Interviewer: The target is bacterial chorismate mutase: MLVRGIRGATTAEANTREAILDATRELFAALIEANNIDHELVASVIFSTSPDLNAEFPAVAAREAGWTDVALMCGHEMGVPGSLQRCVRILIYVNTDLRLSELKHIYLRGAQVLRPDLVPGAASTPPSDAPPSTGAGSTSSTAT

The starting nanobody, with plain sequential numbering, is: EVQLVESGGGLVQAGGSLRLSCVASGITISNNVLAWYRQPPGNERDWVATIMRSRKSYADSVKGRFTVSRDNAKNTLYLQMNSLEPEDTATYYCWDNQNNIWGQGTLVTVSS

Predicted structure:
Amino acid sequence: MLVRGIRGATTAEANTREAILDATRELFAALIEANNIDHELVASVIFSTSPDLNAEFPAVAAREAGWTDVALMCGHEMGVPGSLQRCVRILIYVNTDLRLSELKHIYLRGAQVLRPDLVPGAASTPPSDAPPSTGAGSTSSTAT
Amino acid sequence: EVQLVESGGGLVQAGGSLRLSCVASGITISNNVLAWYRQPPGNERDWVATIMRSRKSYADSVKGRFTVSRDNAKNTLYLQMNSLEPEDTATYYCWDNQNNIWGQGTLVTVSS
Repeated sequence: MLVRGIRGATTAEANTREAILDATRELFAALIEANNIDHELVASVIFSTSPDLNAEFPAVAAREAGWTDVALMCGHEMGVPGSLQRCVRILIYVNTDLRLSELKHIYLRGAQVLRPDLVPGAASTPPSDAPPSTGAGSTSSTAT
Repeated sequence: EVQLVESGGGLVQAGGSLRLSCVASGITISNNVLAWYRQPPGNERDWVATIMRSRKSYADSVKGRFTVSRDNAKNTLYLQMNSLEPEDTATYYCWDNQNNIWGQGTLVTVSS
């Protein structure tokens, strides 16, 4: 087995405890499901938010899912002007036999722009992927 | 009042072109992360394109045919759509990430 990093990103609806945790739960579950992650093989999980999200620690979502014995850390990412706001990122370090090309990195909601369009070594013949059918940036309410 | 208003949709034959506009009022969008999404009839909303700083990103299904741009002086986001195909038929929405607001949409219908 080798240690691999599996990453994802999403956006929260607002800087509130419930919005941060709702976005984080969705992303965390998607990462686990897509990669068949066994939590026993996880070395650590790193959560970050853009600086505008500070109403709750996103790691709470992992503890709620029963990951109380995995090393978790939260932080803010750099506040680069013009970067994606209300952004939650997850990095999972896991022991696995998966090769780099088999890892499923997950980008939900408004974070689609963070998908790597050009991956070194992948430019030779990008496969014809089926068009994504996942709803991105869907909200149940509009701003008024 | 803060709002985004899309325009430029309509009926076009396959192979044709349209330019969509999204005009912001009540906010300045010049440095915001801005995106286009579309909802085909009877389907979920799909990501189309995003502009972030100088970076422009596109869904695989539109890459090479669509171009996102903005005009800061007009507080407007654009989507230039070329070589339109019937599967591009959808309601197109603009989204401002910083303010988490959506426009009401503009319908694009591509006939074969």

Designer: Every structure and outcome here comes from computation, and no affinity is measured.

Interviewer: The first trial is T50K, in the binder's CDR2, where threonine rests against the target's helical V113. Is it a predicted upgrade?

Designer: No, a large downgrade, with no reliable binding pose. A long, charged lysine probably fits poorly against that small hydrophobic side chain.

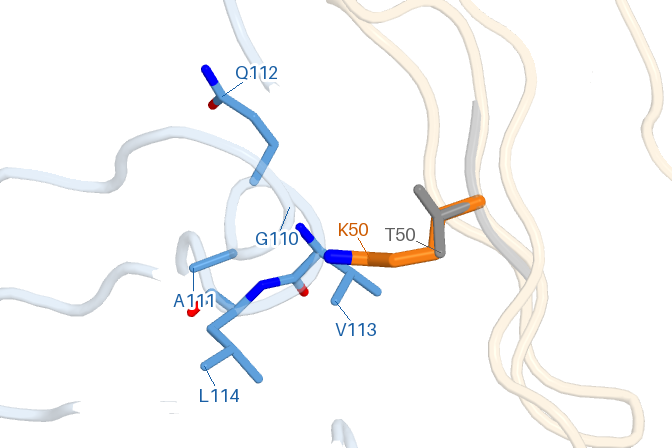
T50K near target Q112, V113 and L114, with the old side chain gray, the new one orange and the target's residues blue. These views use one predicted model apiece and draw its polar contacts as dashes; the description keeps to bonds found in a majority of the models.

Interviewer: In CDR2, R53 touches target G82 and R55 grazes V113 and R115, while Q98 in CDR3 meets target Q85. Would you expect R53I/R55K/Q98L to loosen the hold?

Designer: Yes, the predicted hold loosens sharply, and no convincing pose emerges. Two polar side chains turn hydrophobic, but I can't single out a culprit.

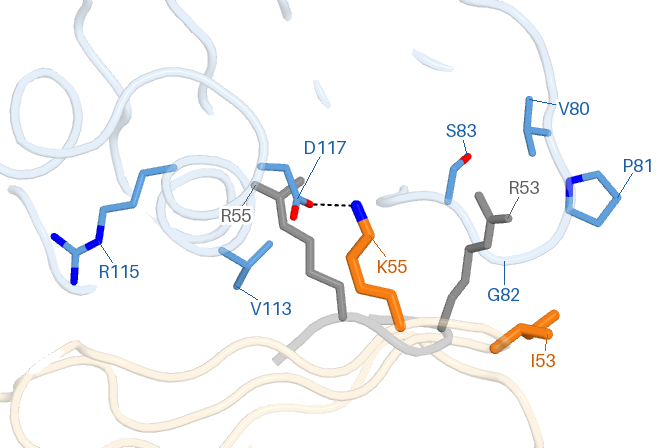
R53I and R55K near target G82, V113 and R115.

Interviewer: N31 in CDR1 brushes target G82, S57 in CDR2 contacts target V113, and N100 in CDR3 hydrogen-bonds to target E13 and R86. Does N31H/S57Y/N100I make a better binder?

Designer: No, a far worse one in the prediction, without a dependable pose. Isoleucine cannot make asparagine's side-chain hydrogen bonds, which may matter, though the other replacements could contribute.

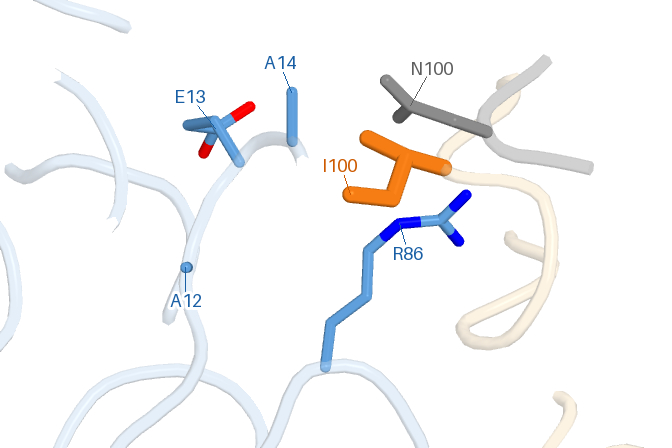
N100I near target E13 and R86.

Interviewer: N97, in CDR3, lies against target L84 and Q85, hydrogen-bonding to Q85's backbone and, through its own backbone, to R86. Is N97D an upgrade?

Designer: No, a large predicted downgrade. Aspartate keeps those contacts and adds a salt bridge to target R86. But the pose shifts, and binder Y37, M52 and N100 lose contacts with target R109, V113 and E13, respectively. The charge pair apparently costs more elsewhere than it brings.

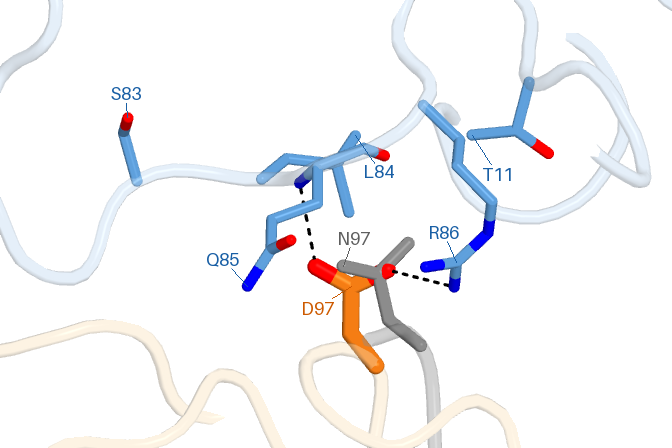
N97D near target L84, Q85 and R86.

Interviewer: Would you expect T50S, at the threonine beside target V113, to loosen the hold?

Designer: No, it tightens the predicted hold and becomes the running best. Serine still touches V113, and the pose adjusts: binder M52 reaches target L114, while binder S57 and Q98 hydrogen-bond to the backbones of target V113 and S83, though some other contacts go. Dropping a methyl group may let this design settle differently.

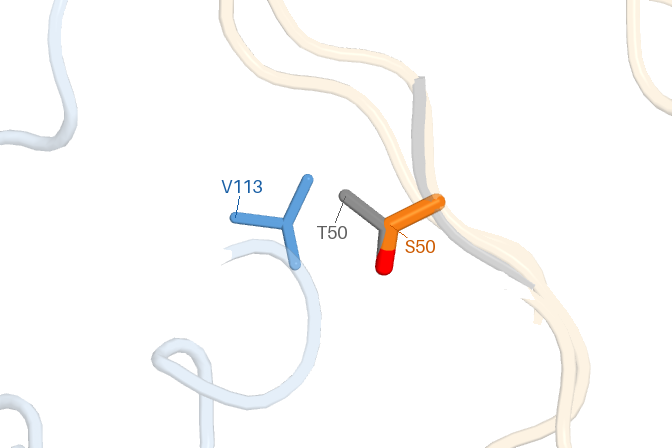
T50S beside target V113.

Interviewer: Now S50 sits against target V113, I51 skims it, and N31 skims target G82. Does N31R/S50P/I51H make a better binder?

Designer: No, it is predicted to be much worse, with no trustworthy pose. Proline removes a backbone hydrogen-bond donor and histidine replaces a usually buried hydrophobic residue, so either might disturb CDR2.

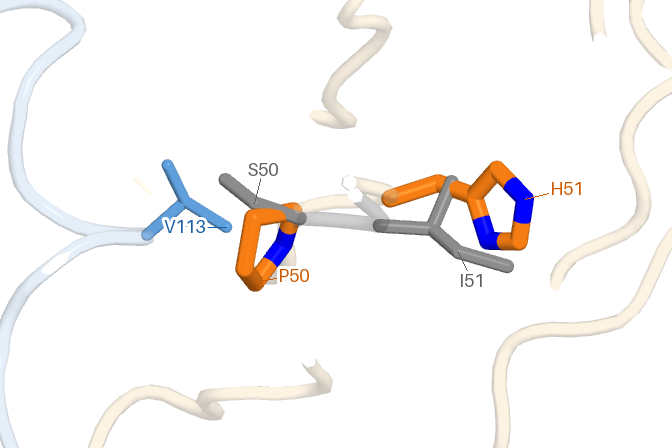
S50P and I51H beside target V113.

Interviewer: K56, in CDR2, has no lasting contact with the target. Is K56W an upgrade?

Designer: No, a predicted downgrade. Tryptophan lies along target T125, P126 and P127 and hydrogen-bonds to T125's backbone, but the binder moves and its S57 loses the bond to target V113. In this setting, the new contacts seem a poor trade.

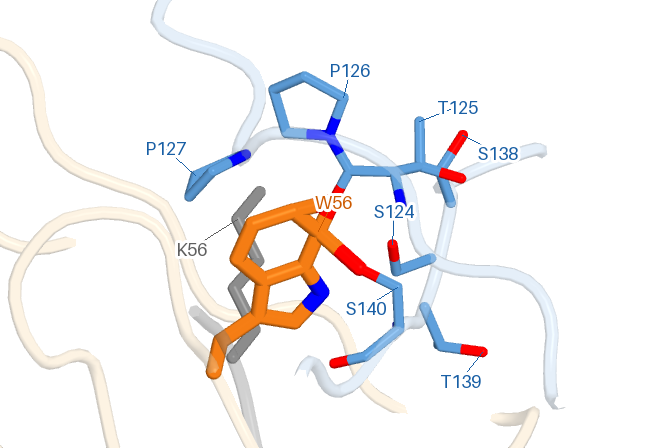
K56W near target T125, P126 and P127.

Interviewer: In the running best, K56 is still free, S57 bonds to target V113's backbone, and Q98 touches target Q85 and bonds to S83's backbone. Would you expect K56W/S57Y/Q98N to loosen the hold?

Designer: No, the modelled hold tightens, and all three carry forward. In a different pose, Y57 covers target V113, L118 and P120, W56 pairs backbone to backbone with target G121, and N98 stays against target Q85. Tyrosine's ring plausibly suits that hydrophobic patch. Still, W56 fares worse alone and Y57 appears in an earlier losing trio, so the credit belongs to the combination.

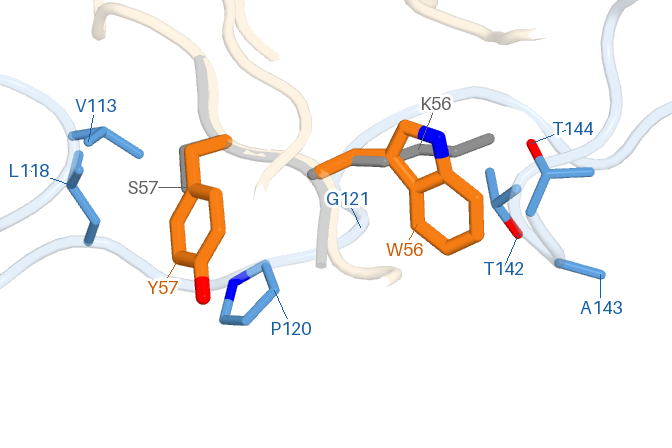
S57Y and K56W near target V113, L118, P120 and G121.

Interviewer: R53 now lies along target V80, G82 and S83 and hydrogen-bonds to P81's backbone. Does R53Y make a better binder?

Designer: No, a worse one by prediction. Tyrosine keeps the packing but loses the hydrogen bond. As the pose shifts, binder W47 leaves target V113, and binder D60 loses its salt bridge to target R115. A rigid ring may fit awkwardly against this loop.

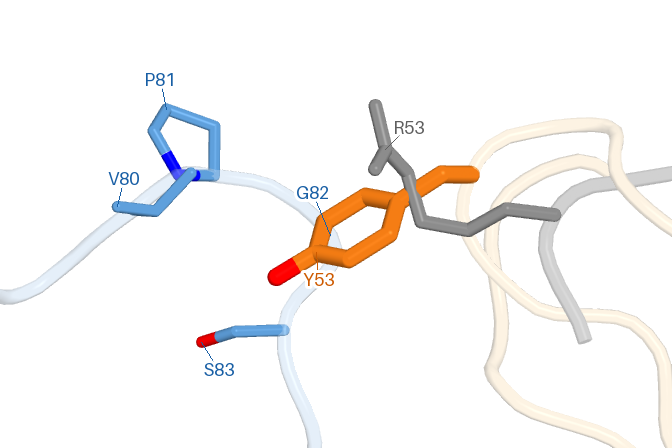
R53Y near target V80, P81, G82 and S83.

Interviewer: S50 touches target V113, R53 holds that same loop, and Y58 only grazes target L118. Is S50T/R53N/Y58Q an upgrade?

Designer: Yes, a predicted upgrade and the new running best. The restored T50 contacts target V113, while N53 and Q58 hardly touch the target. The gains come elsewhere as the pose shifts: binder W56 packs against target G121 and bonds to A122's backbone, and binder Y57 adds target V119. Binder D60 also escapes the like charge of target D117. Smaller residues at 53 and 58 may allow this seating, and arginine's bond to P81 appears dispensable.

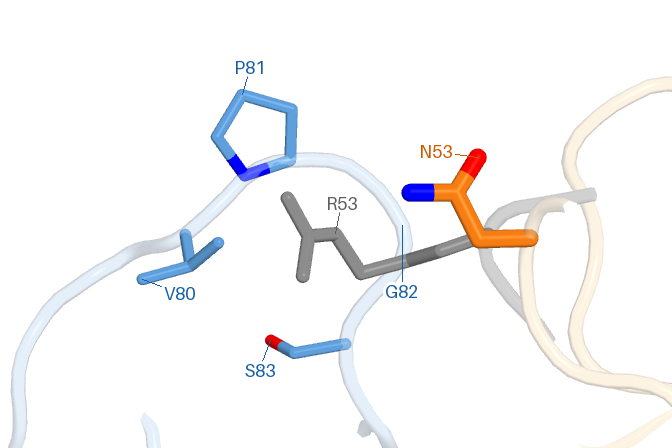
R53N near target P81, G82 and S83.

Interviewer: N53 skims target P81 and G82, W56 holds G121 and A122, and Y57 covers V113 and L118 through P120. Would you expect N53I/W56R/Y57W to loosen the hold?

Designer: Yes, it loosens greatly in the model. I53 meets target G82, but R56 keeps only the backbone pairing with target G121, and W57 misses target V119. Poorer coverage of this loop may be responsible.

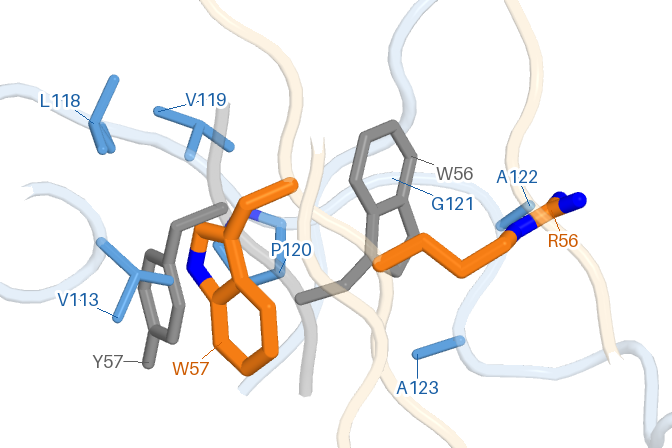
Y57W and W56R near target V119, G121 and A122.

Interviewer: T50 touches target V113, N53 brushes P81 and G82, and R55 rests on target P120. Does T50M/N53V/R55L make a better binder?

Designer: No, the prediction is far worse. M50 and L55 keep the same partners and V53 packs against target G82, so the contacts don't explain the drop.

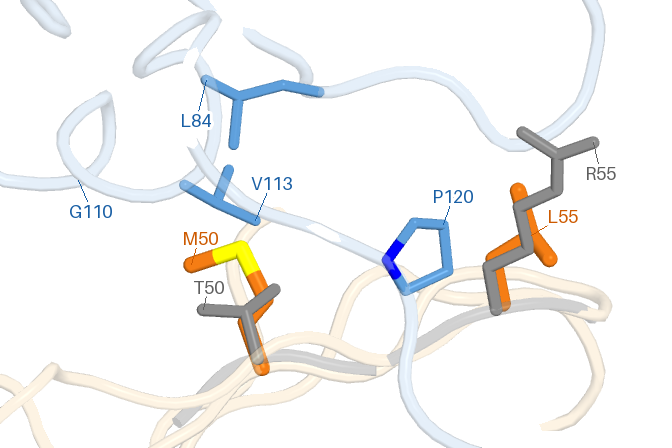
T50M and R55L near target V113 and P120.

Interviewer: V33, in CDR1, sits against target L84. Is V33L an upgrade?

Designer: No, a predicted downgrade. Leucine still meets L84, but binder M52 loses target V113, and binder D60 moves near the like charge of target D117. The extra carbon probably nudges the binder out of place.

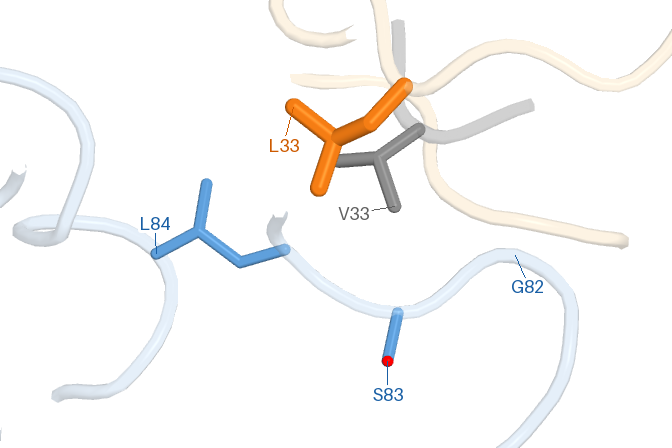
V33L near target S83 and L84.

Interviewer: M52, in CDR2, spans target S83, L84 and V113. T50 also touches V113, as does Y57, which extends across target L118 to P120. Would you expect T50L/M52E/Y57L to loosen the hold?

Designer: Yes, I'd expect it to loosen greatly, since no credible pose remains. Charged glutamate between hydrophobic side chains is one suspect, alongside crowding at 50 and the lost ring at 57.

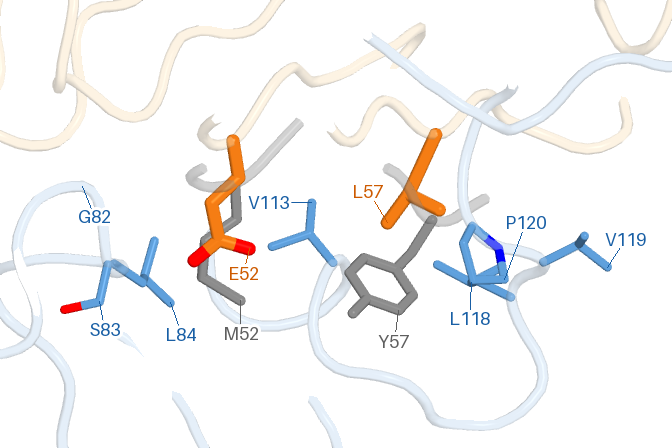
Y57L and M52E near target L84, V113 and L118.

Interviewer: R55 touches target P120, Y57 covers the hydrophobic patch, and N98 meets target Q85. Does R55L/Y57E/N98W make a better binder?

Designer: No, a much worse one computationally, with the pose uncertain. Glutamate would put a charge on a nonpolar surface, although the other two replacements may share the blame.

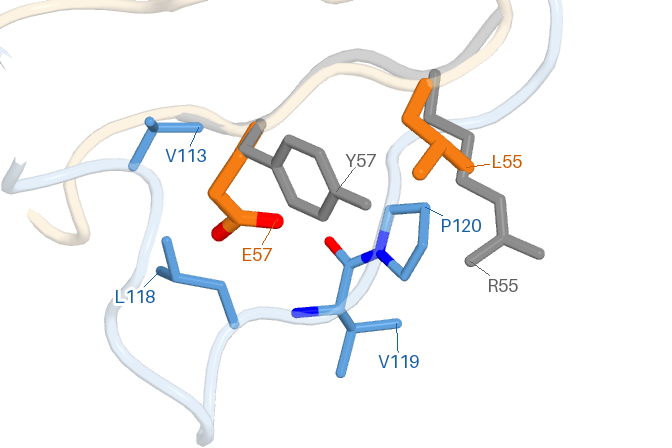
Y57E and R55L near target V113, L118 and P120.

Interviewer: N97 still nestles against target L84 and Q85, with hydrogen bonds to Q85 and R86. Is N97R an upgrade?

Designer: No, a large predicted downgrade, lacking any firm pose. Arginine is long and could repel target R86. Since aspartate also does badly, this site seems to prefer a compact, neutral side chain.

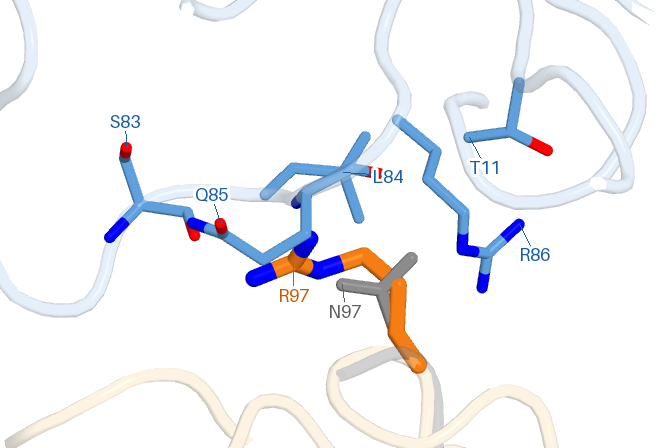
N97R near target L84, Q85 and R86.

Interviewer: W56 holds target G121 and A122, N97 holds L84 through R86, and N98 touches Q85. Would you expect W56I/N97Q/N98Q to loosen the hold?

Designer: Yes, the computed hold loosens a great deal. Q97 keeps its contacts, and Q98 adds a bond to target S83's backbone. I56 packs against target A122 and A123 but loses the A122 hydrogen bond. Binder Y57 leaves target V119, and binder D60 approaches target D117. The shifted seating may outweigh the additions.

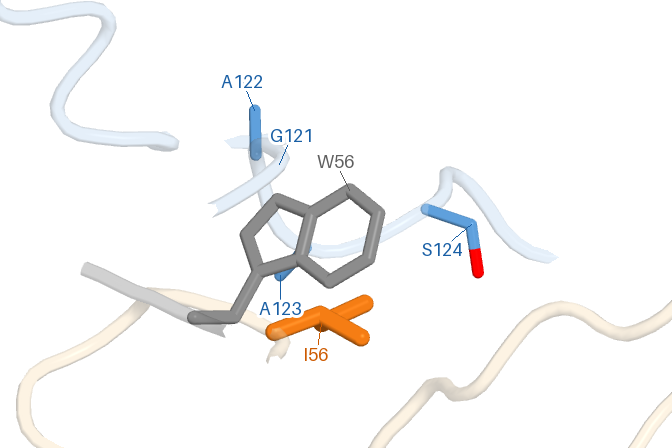
W56I near target G121, A122 and A123.

Interviewer: N53 grazes target P81 and G82, Y57 spans V113 and L118 through P120, and N98 touches Q85. Does N53D/Y57V/N98E make a better binder?

Designer: No, it is predicted to be far worse, and no pose is well supported. Valine is probably too short to span the patch, but two new negative charges cloud the cause.

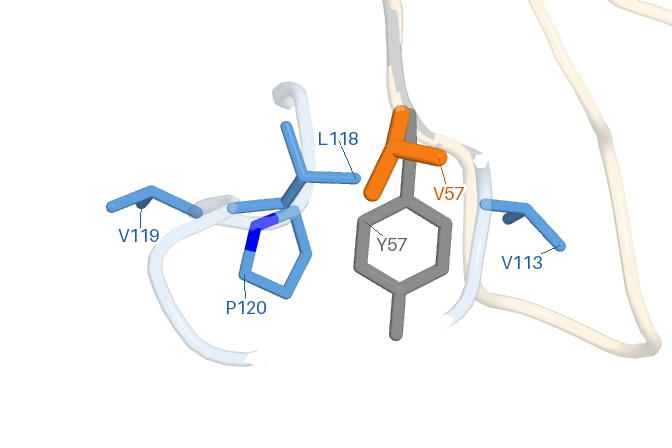
Y57V near target V113, L118, V119 and P120.

Interviewer: Which design comes out best overall?

Designer: The one carrying R53N/K56W/S57Y/Y58Q/Q98N relative to the start, with threonine back at 50. It has a confidently modelled interface and is predicted to be far better than the starting nanobody.

Its sequence is: EVQLVESGGGLVQAGGSLRLSCVASGITISNNVLAWYRQPPGNERDWVATIMNSRWYQADSVKGRFTVSRDNAKNTLYLQMNSLEPEDTATYYCWDNNNNIWGQGTLVTVSS

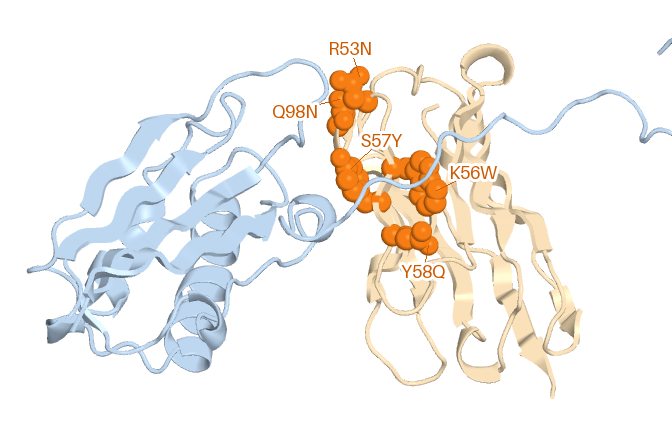
The whole final complex, with the target pale blue, the binder pale orange and the side chains that differ from the start as orange spheres.

Interviewer: What does this target want from a binder?

Designer: The predictions favor covering target V113 and the loop from L118 to A122, using binder Y57 and W56 together, supported by framework W47 and a salt bridge from binder D60 to target R115. They favor small serine or threonine at 50, valine at 33 against target L84, and flexible, nonpolar M52 between target L84 and V113. On the polar side, neutral binder N97, N98 and N100 meet target Q85, R86 and E13. Position 53 needs little contact. The preferences at 52, 53, 57, 98 and 100 are less certain, because they rest largely on combined replacements.

The predictions argue against lysine at 50, either charge at 97, extra bulk at 33, tyrosine at 53, and probably charges on the hydrophobic patch. They also warn against adding a contact that pulls the rest of the interface out of place.